Designing a minibinder for dynein light chain

The target is dynein light chain: MDTKDAPTSGTPSDVGVTTATPPKATIKNVDMSEEMQQESIEIAIKAMEQFQIEKDIAAHCKREFDKKYGPTWHVVVGKNFGSYVTHETKHFIYFYVGPLALLIWKS

The starting binder is: EEEEEEVEAEEEDLLIEVFLRNGDRVAALISKGTRVRLRFSNGYLIIFMKSPTNRITIFTVSNVKRVRILPV

The two are predicted to dock like this:
């Protein structure tokens, strides 16, 4: 069933896509448990499914993190920003989902 | 032609929206209690954030058209 090369036949296949392919997540910098890393990615993907505007995505992510892990989380979402962490933080992740960059950290 | 602004998200969370000249946006949702300083010069925006526990996070945005800051 797995036809990774189906695309070559001018098919609908990219495909073989009998299933949706989730957007690619790429972690750029992190200081956070693996559980929280995975949760960050999942929450971001869900936010991007529901919202298209960066502020709404950021608000959703912040709300979910505050709810699950307690206040006080901060979120930055956008396509073109640089990030530097100049102080030790134990709850920090900077990652991409597709073209969108997200920075999530707890103060 | 530089600007500097300091804002504290004291009682409410803070939304900072940065609008880029190419039409892209960056949005920051910052918890109350965080001290924020913005420095804007030559189309560059630097945002310094200091938590009550003195953790410092800096992010930068280039090609900035304008910034909007709202309590939320």
């Amino acid at each position: 069933m797995d036809t990774k090369d189906a695309p070559t036949s001018g098919t609908p296949s990219d495909v073989g896509v009998t299933t949706a392919t989730p957007p690619k997540a790429t972690i750029k910098n992190v200081d956070m448990s693996e559980e929280m890393q995975q949760e960050s990615i999942e929450i971001a993907i869900k936010a991007m499914e529901q919202f298209q505007i960066e502020k709404d995505i950021a608000a959703h992510c912040k709300r979910e993190f505050d709810k699950k892990y307690g206040p006080t989380w901060h979120v930055v979402v956008g396509k073109n920003f640089g990030s530097y962490v100049t102080h030790e933080t134990k709850h920090f992740i900077y990652f991409y989902v597709g073209p969108l960059a997200l920075l999530i950290w707890k103060s | 032609e530089e600007e500097e602004e300091e804002v504290e998200a004291e009682e409410e969370d803070l939304l900072i929206e940065v609008f880029l000249r190419n039409g892209d946006r960056v949005a920051a949702l910052i918890s109350k209690g965080t001290r924020v300083r913005l420095r804007f010069s030559n189309g560059y925006l630097i945002i310094f954030m200091k938590s009550p526990t003195n953790r410092i996070t800096i992010f930068t945005v280039s090609n900035v058209k304008r910034v909007r800051i709202l309590p939320v």

Every structure and outcome here is computed rather than measured, with effects judged by comparing how predicted interfaces score.

1. The first design makes the binder changes D24H, A28L and T34N. Originally, D24 rests against target K79, A28 meets target V76, and T34 grazes target H74. Predicted binding is reduced, so the start remains the running best. The new residues keep similar contacts, but binder T57 loses its hydrogen bond to target W105, which may explain the decline.

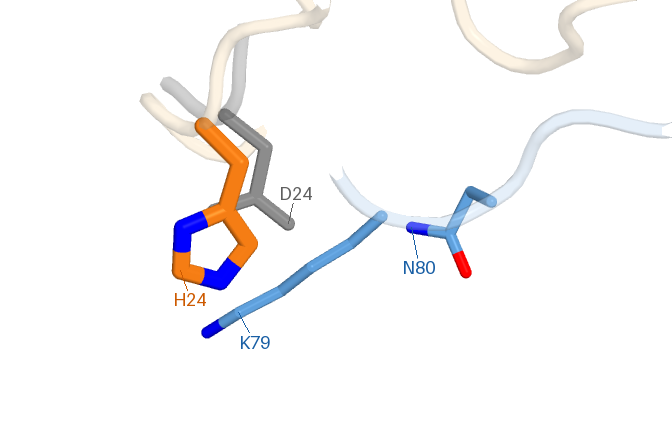
D24H near target K79 and N80, with the old side chain gray, the new one orange and target residues blue. Dashes in these pictures mark polar contacts in a single prediction; a bond that most other predictions lack is treated as absent in the text.

2. Next come L20K, R55N and F59W. Binder L20 skims target N80, R55 meets target E88, and F59 nestles against target V76, F81 and S83. Predicted affinity decreases sharply. K20 gains a hydrogen bond to the target N80 backbone, but N55 shifts to target S107 and W59 retains only target V76. Tryptophan may be too bulky here.

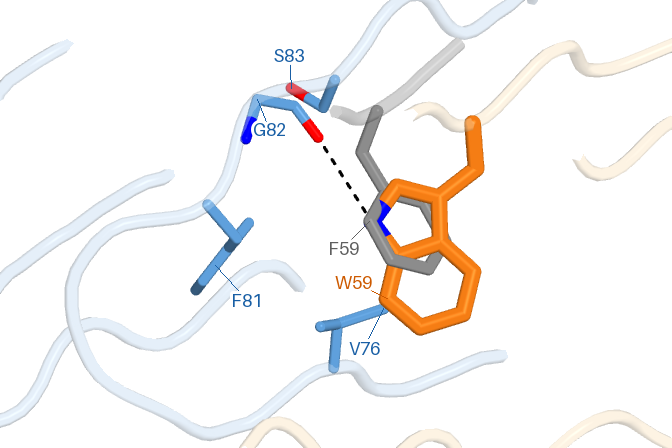
F59W beside target V76, F81 and S83.

3. This design combines L15I, A27V and R55K. L15 touches target K55, A27 touches target E54 and K55 while pairing with the V77 backbone, and R55 meets target E88. It is far inferior by the score. I15 and V27 preserve their contacts while the new lysine moves to target S107, a small difference that hardly explains the loss.

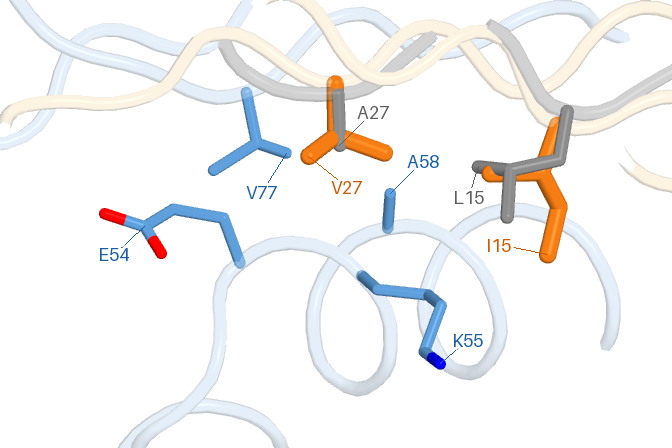
A27V and L15I near target E54, K55 and V77.

4. L15D, N54K and T57Y replace a leucine against target K55, an asparagine with no steady partner, and a threonine hydrogen-bonded to target W105. Predicted binding is greatly reduced, and no reliable arrangement of the complex emerges. Tyrosine might crowd the interface, or aspartate might disfavor the binder's strand.

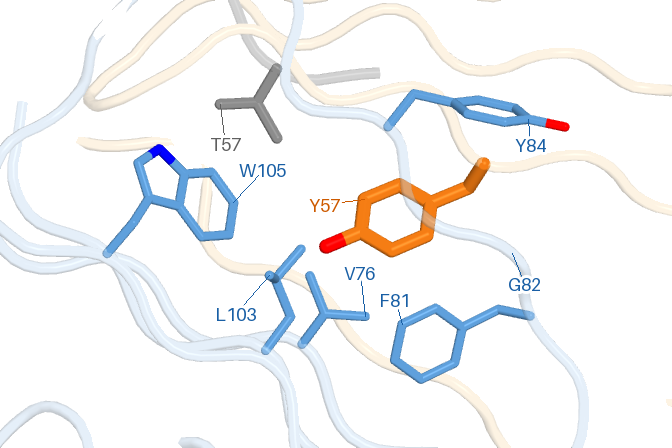
T57Y overlaid on the earlier pose, near target V76, Y84 and W105.

5. T57Y now accompanies F59T and T60E. In the running best, T57 contacts target W105, F59 lies against target V76, F81 and S83, and T60 pairs backbones with target G82. Predicted affinity decreases steeply. The binder cannot be placed confidently, so lost hydrophobic packing at position 59 is only a possible cause.

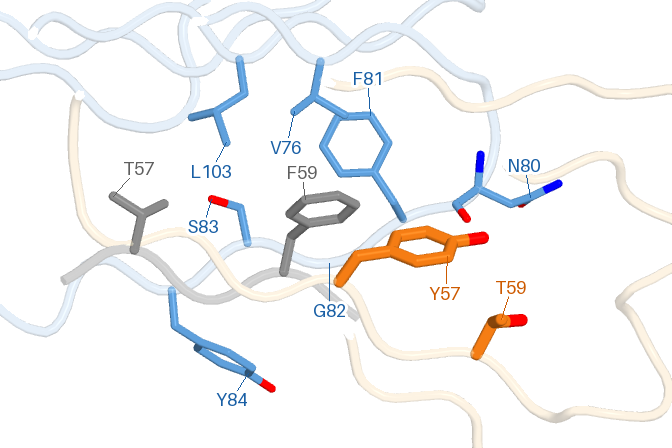
F59T and T57Y overlaid on the earlier pose, near target V76, F81 and Y84.

6. The changes are L29W, I56D and I58L. L29 sits against target A58, A59 and K62, while I56 and I58 pair with the backbones of target T86 and Y84. Predicted binding is improved, and all three enter the running best. W29 covers target A59 and K62, D56 hydrogen-bonds to target T86, and L58 adds contacts with target S83 and W105. The broad ring may suit the helix's alanine and lysine stem, though no change is isolated.

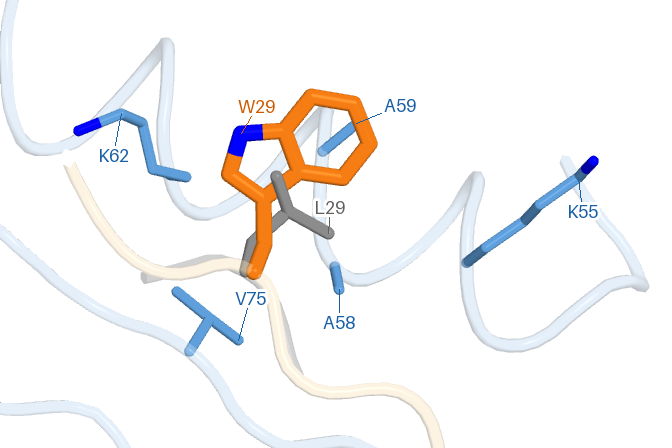
L29W beside target A58, A59 and K62.

7. V26Y, A27D and S31L come together. V26 touches target F81, A27 adjoins target E54 and K55, and S31 hydrogen-bonds to target K62, W73 and H74. The design is far inferior by the score and has no dependable pose. Leucine cannot make serine's side-chain hydrogen bonds, and aspartate may be repelled by target E54.

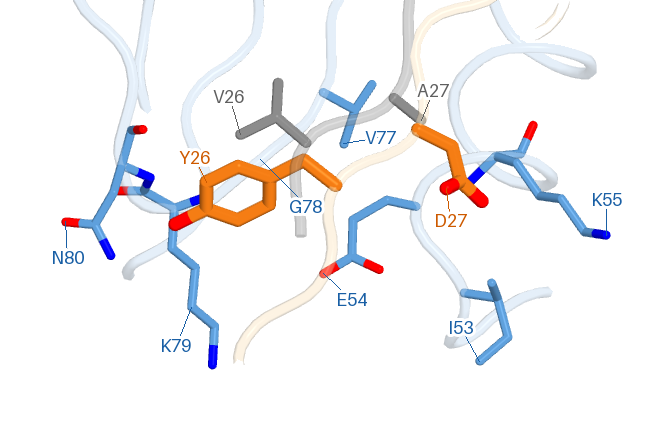
A27D and V26Y overlaid on the earlier pose, near target E54, K55 and V77.

8. Here the changes are A28K, D56L and F59L. A28 brushes target V75 and V76, D56 bonds to target T86, and F59 contacts target V76 and F81. Predicted binding is strongly reduced, leaving the binder's placement uncertain. One plausible cost is putting a charged lysine beside nonpolar valines.

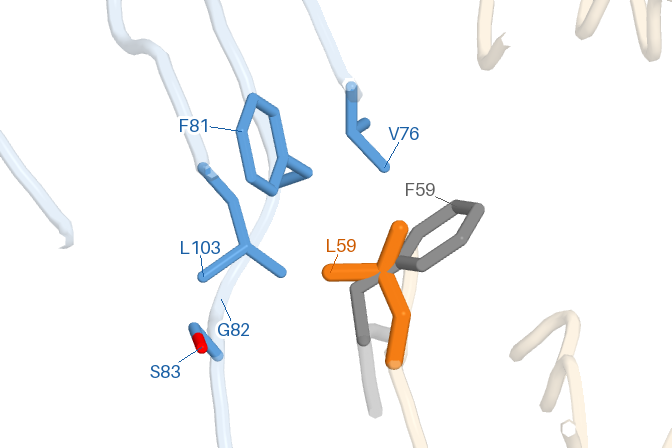
F59L overlaid on the earlier pose, near target V76 and F81.

9. A27V, W29F and L58I alter residues lying against target E54 and K55, A59 and K62, and W105, respectively. Predicted affinity decreases markedly. V27 and F29 keep the same partners, while I58 trades target S83 and W105 for packing against target Y84. The smaller ring may cover the helix less well, but the contacts give no clear explanation.

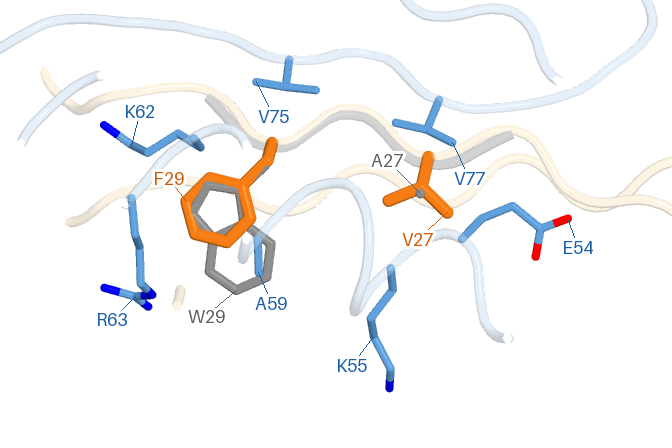
W29F and A27V near target E54, K55, A59 and K62.

10. This design carries R25Y, A27W and F59L. R25 leans on target E54, A27 on target E54 and K55, and F59 on target V76 and F81. Predicted binding is essentially unchanged, and the running best stays. Y25 makes only glancing contacts, W27 keeps alanine's partners, and L59 retains target V76. Position 27 apparently has room for a large ring in this combination.

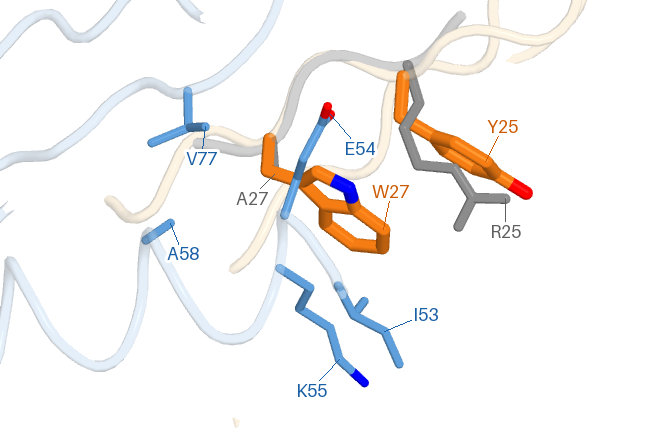
A27W and R25Y near target E54, K55 and V77.

11. T57S, L58I and F59I change consecutive residues of one strand. T57 currently touches target Y84, L58 contacts target S83, Y84 and W105, and F59 meets target V76 and F81. Predicted affinity increases, making this the running best. S57 fits against target V85 and W105 and hydrogen-bonds to the T86 backbone. I58 stays paired with target Y84, and I59 meets target V76 and S83. Nearby, binder D56 gains backbone pairing with target T86, and R55 gains packing against target T86 and S107. Smaller side chains may let the strand settle closer.

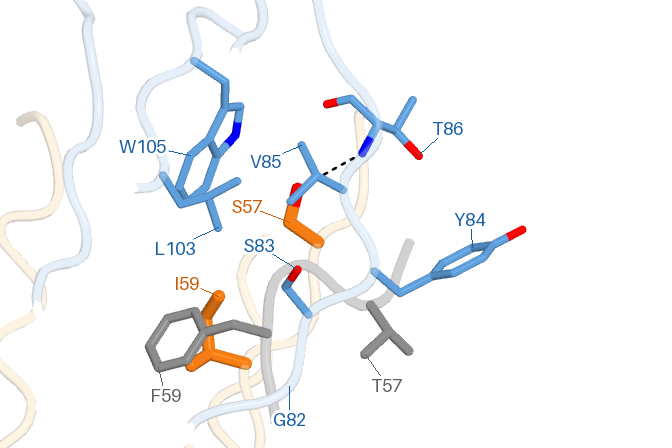
F59I and T57S near target S83, V85, T86 and W105.

12. Next are A27V, R55K and D56I. A27 adjoins target E54 and K55, R55 spans target T86, H87, E88 and S107, and D56 pairs with target T86. The design is about level by the score and is not kept. V27 and I56 preserve the backbone bonds, suggesting some freedom in these side chains. The lysine keeps most of arginine's packing but loses target E88 and a hydrogen bond to target S107.

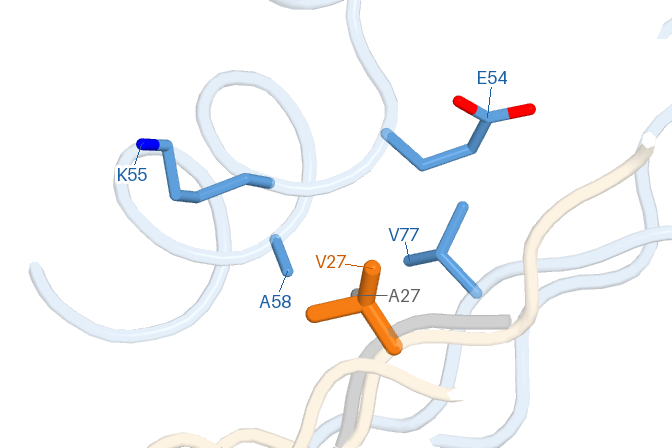
A27V beside target E54, K55 and V77.

13. E17Q, V26Y and I59L replace residues touching target K55, F81, and V76 and S83, respectively. Predicted binding is reduced. Q17 only grazes target K55, Y26 adds target V76, and L59 exchanges target S83 for W105. Losing a negative charge near the lysine could matter, as could the altered shape at position 59.

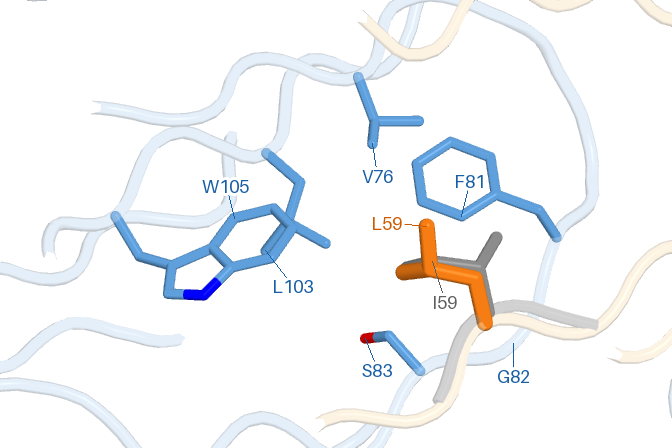
I59L among target V76, S83 and W105.

14. The design introduces E17W, I30S and R55H. E17 lies against target K55, I30 brushes target H74, and R55 reaches across target T86 to E88 and S107. It is far inferior by the score. W17 spreads over target I53, E54 and K55, and S30 still brushes target H74, but H55 holds only target H87. Histidine probably lacks the reach this site favors.

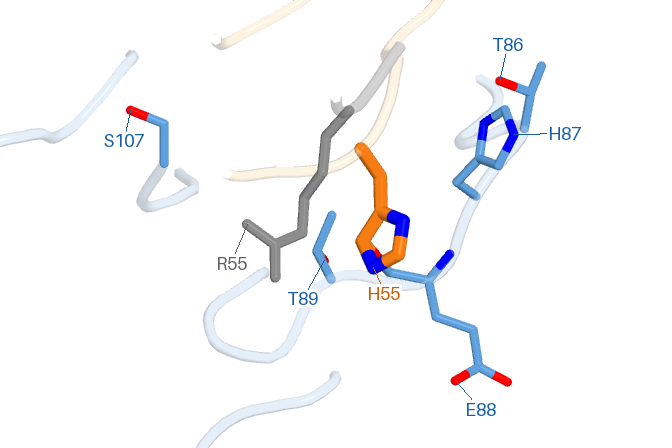
R55H near target T86, H87, E88 and S107.

15. W29K, I59F and T60V are tried together. W29 covers target A59 and K62, I59 touches target V76 and S83, and T60 pairs with target G82. Predicted affinity decreases greatly, with no trustworthy pose. Phenylalanine was accommodated at position 59 earlier, so suspicion falls more on the other changes, particularly a lysine beside target K62.

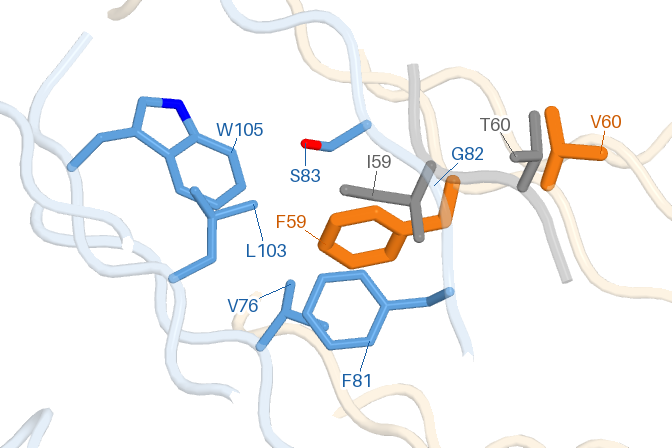
I59F and T60V overlaid on the earlier pose, near target V76, G82 and S83.

16. This time W29K joins A27V and S57N. A27 and W29 lie along the target helix and pair with target V77 and V75, while S57 contacts target V85, T86 and W105. Predicted binding is much reduced, and the binder docks differently. V27 moves to target G82 and Y84, N57 moves to target K79, and K29 has no stable partner. Losing the tryptophan may help dislodge the earlier arrangement.

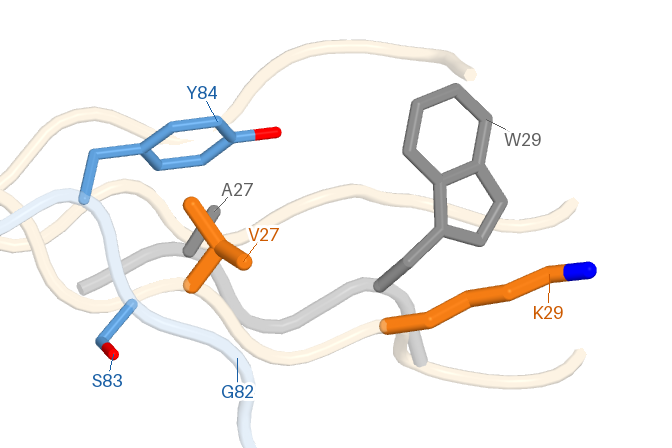
A27V and W29K with target G82, S83 and Y84, with the old binder overlaid on the new pose.

17. The changes are E12N, R55K and S57K. E12 has no steady contact, R55 spans target T86 to E88 and S107, and S57 bonds to the target T86 backbone. The design is inferior by the score. N12 stays free, K57 meets target L103 and W105 without serine's hydrogen bond, and binder K55 only skims target H87 and E88. A long side chain at 57 may displace this end of the strand.

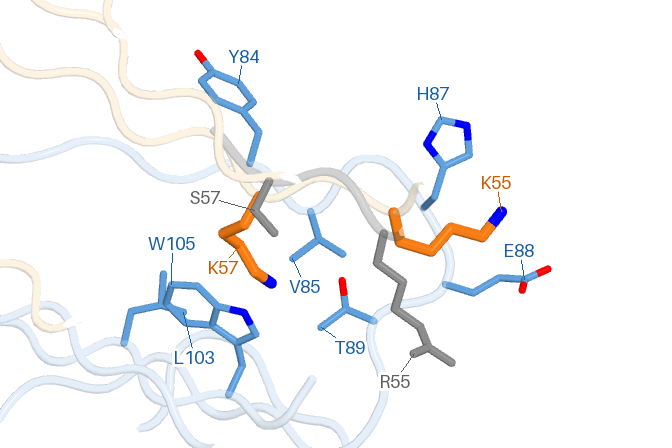
S57K and R55K near target H87, E88, L103 and W105.

18. L20W, A27K and S31H replace a leucine grazing target N80, an alanine against target E54 and K55, and a serine bonded to target K62 and H74. Predicted affinity decreases sharply, and the docking is uncertain. Repulsion from target K55 or loss of serine's compact hydrogen bonding could contribute.

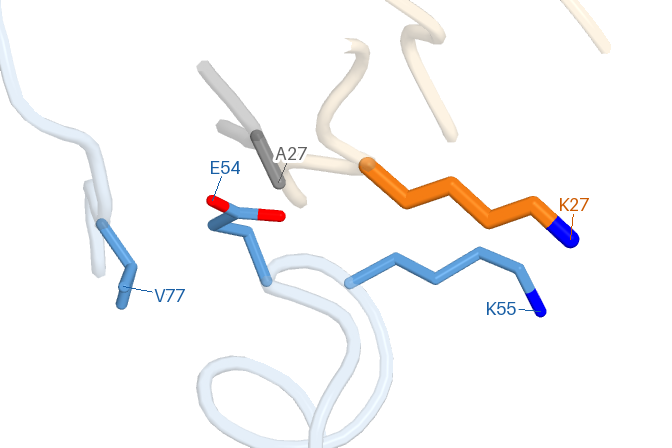
A27K overlaid on the earlier pose, near target E54, K55 and V77.

19. This design makes V26T, A27L and I59T. V26 touches target F81, A27 target E54 and K55, and I59 target V76 and S83. Predicted binding is greatly reduced, and no convincing complex forms. Both threonines would bring hydroxyl groups to a largely nonpolar patch, a likely penalty.

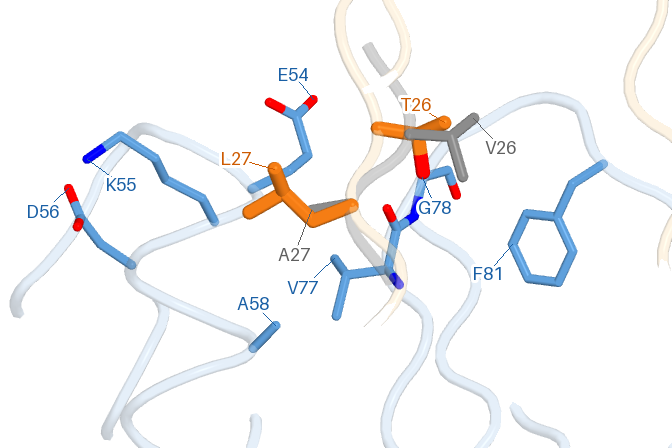
A27L and V26T overlaid on the earlier pose, near target E54, K55 and F81.

The best overall is design 11, far superior to the start by the score and with a confidently predicted interface. It carries L29W, I56D, T57S and F59I, with position 58 back to isoleucine: EEEEEEVEAEEEDLLIEVFLRNGDRVAAWISKGTRVRLRFSNGYLIIFMKSPTNRDSIITVSNVKRVRILPV

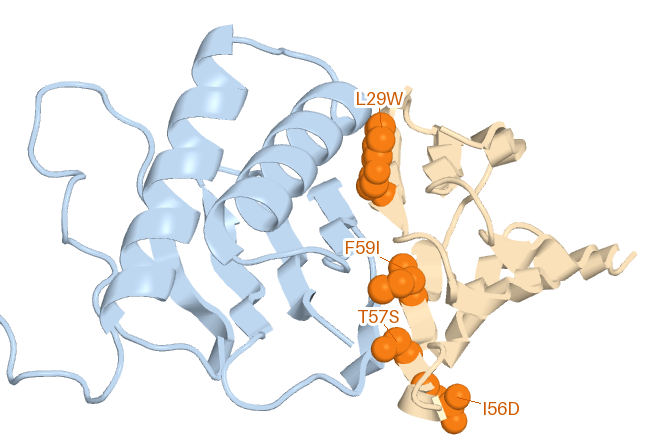
The final complex, with the target pale blue, the binder pale orange and side chains differing from the start as orange spheres.

The predictions favor a binder that pairs backbones with two target strands: binder positions 27 and 29 with target V77 and V75, and binder positions 56, 58 and 60 with target T86, Y84 and G82. They favor tryptophan at 29 against the target helix, small serines that hydrogen-bond at 31 and 57, and moderately sized hydrophobic residues at 26 and 59, facing target F81 and V76. A long arginine at 55 reaches target T86 to E88 and S107, while binder L15 and E17 lie against target K55. Positions 27 and 56 accept different side chains in some combinations.

The predictions disfavor designs with charges at 27 or 29, bulky residues at 31 or 57, shorter side chains at 55, or threonine or tryptophan at 59. Because the changes always come in groups, these preferences for individual positions remain inferences.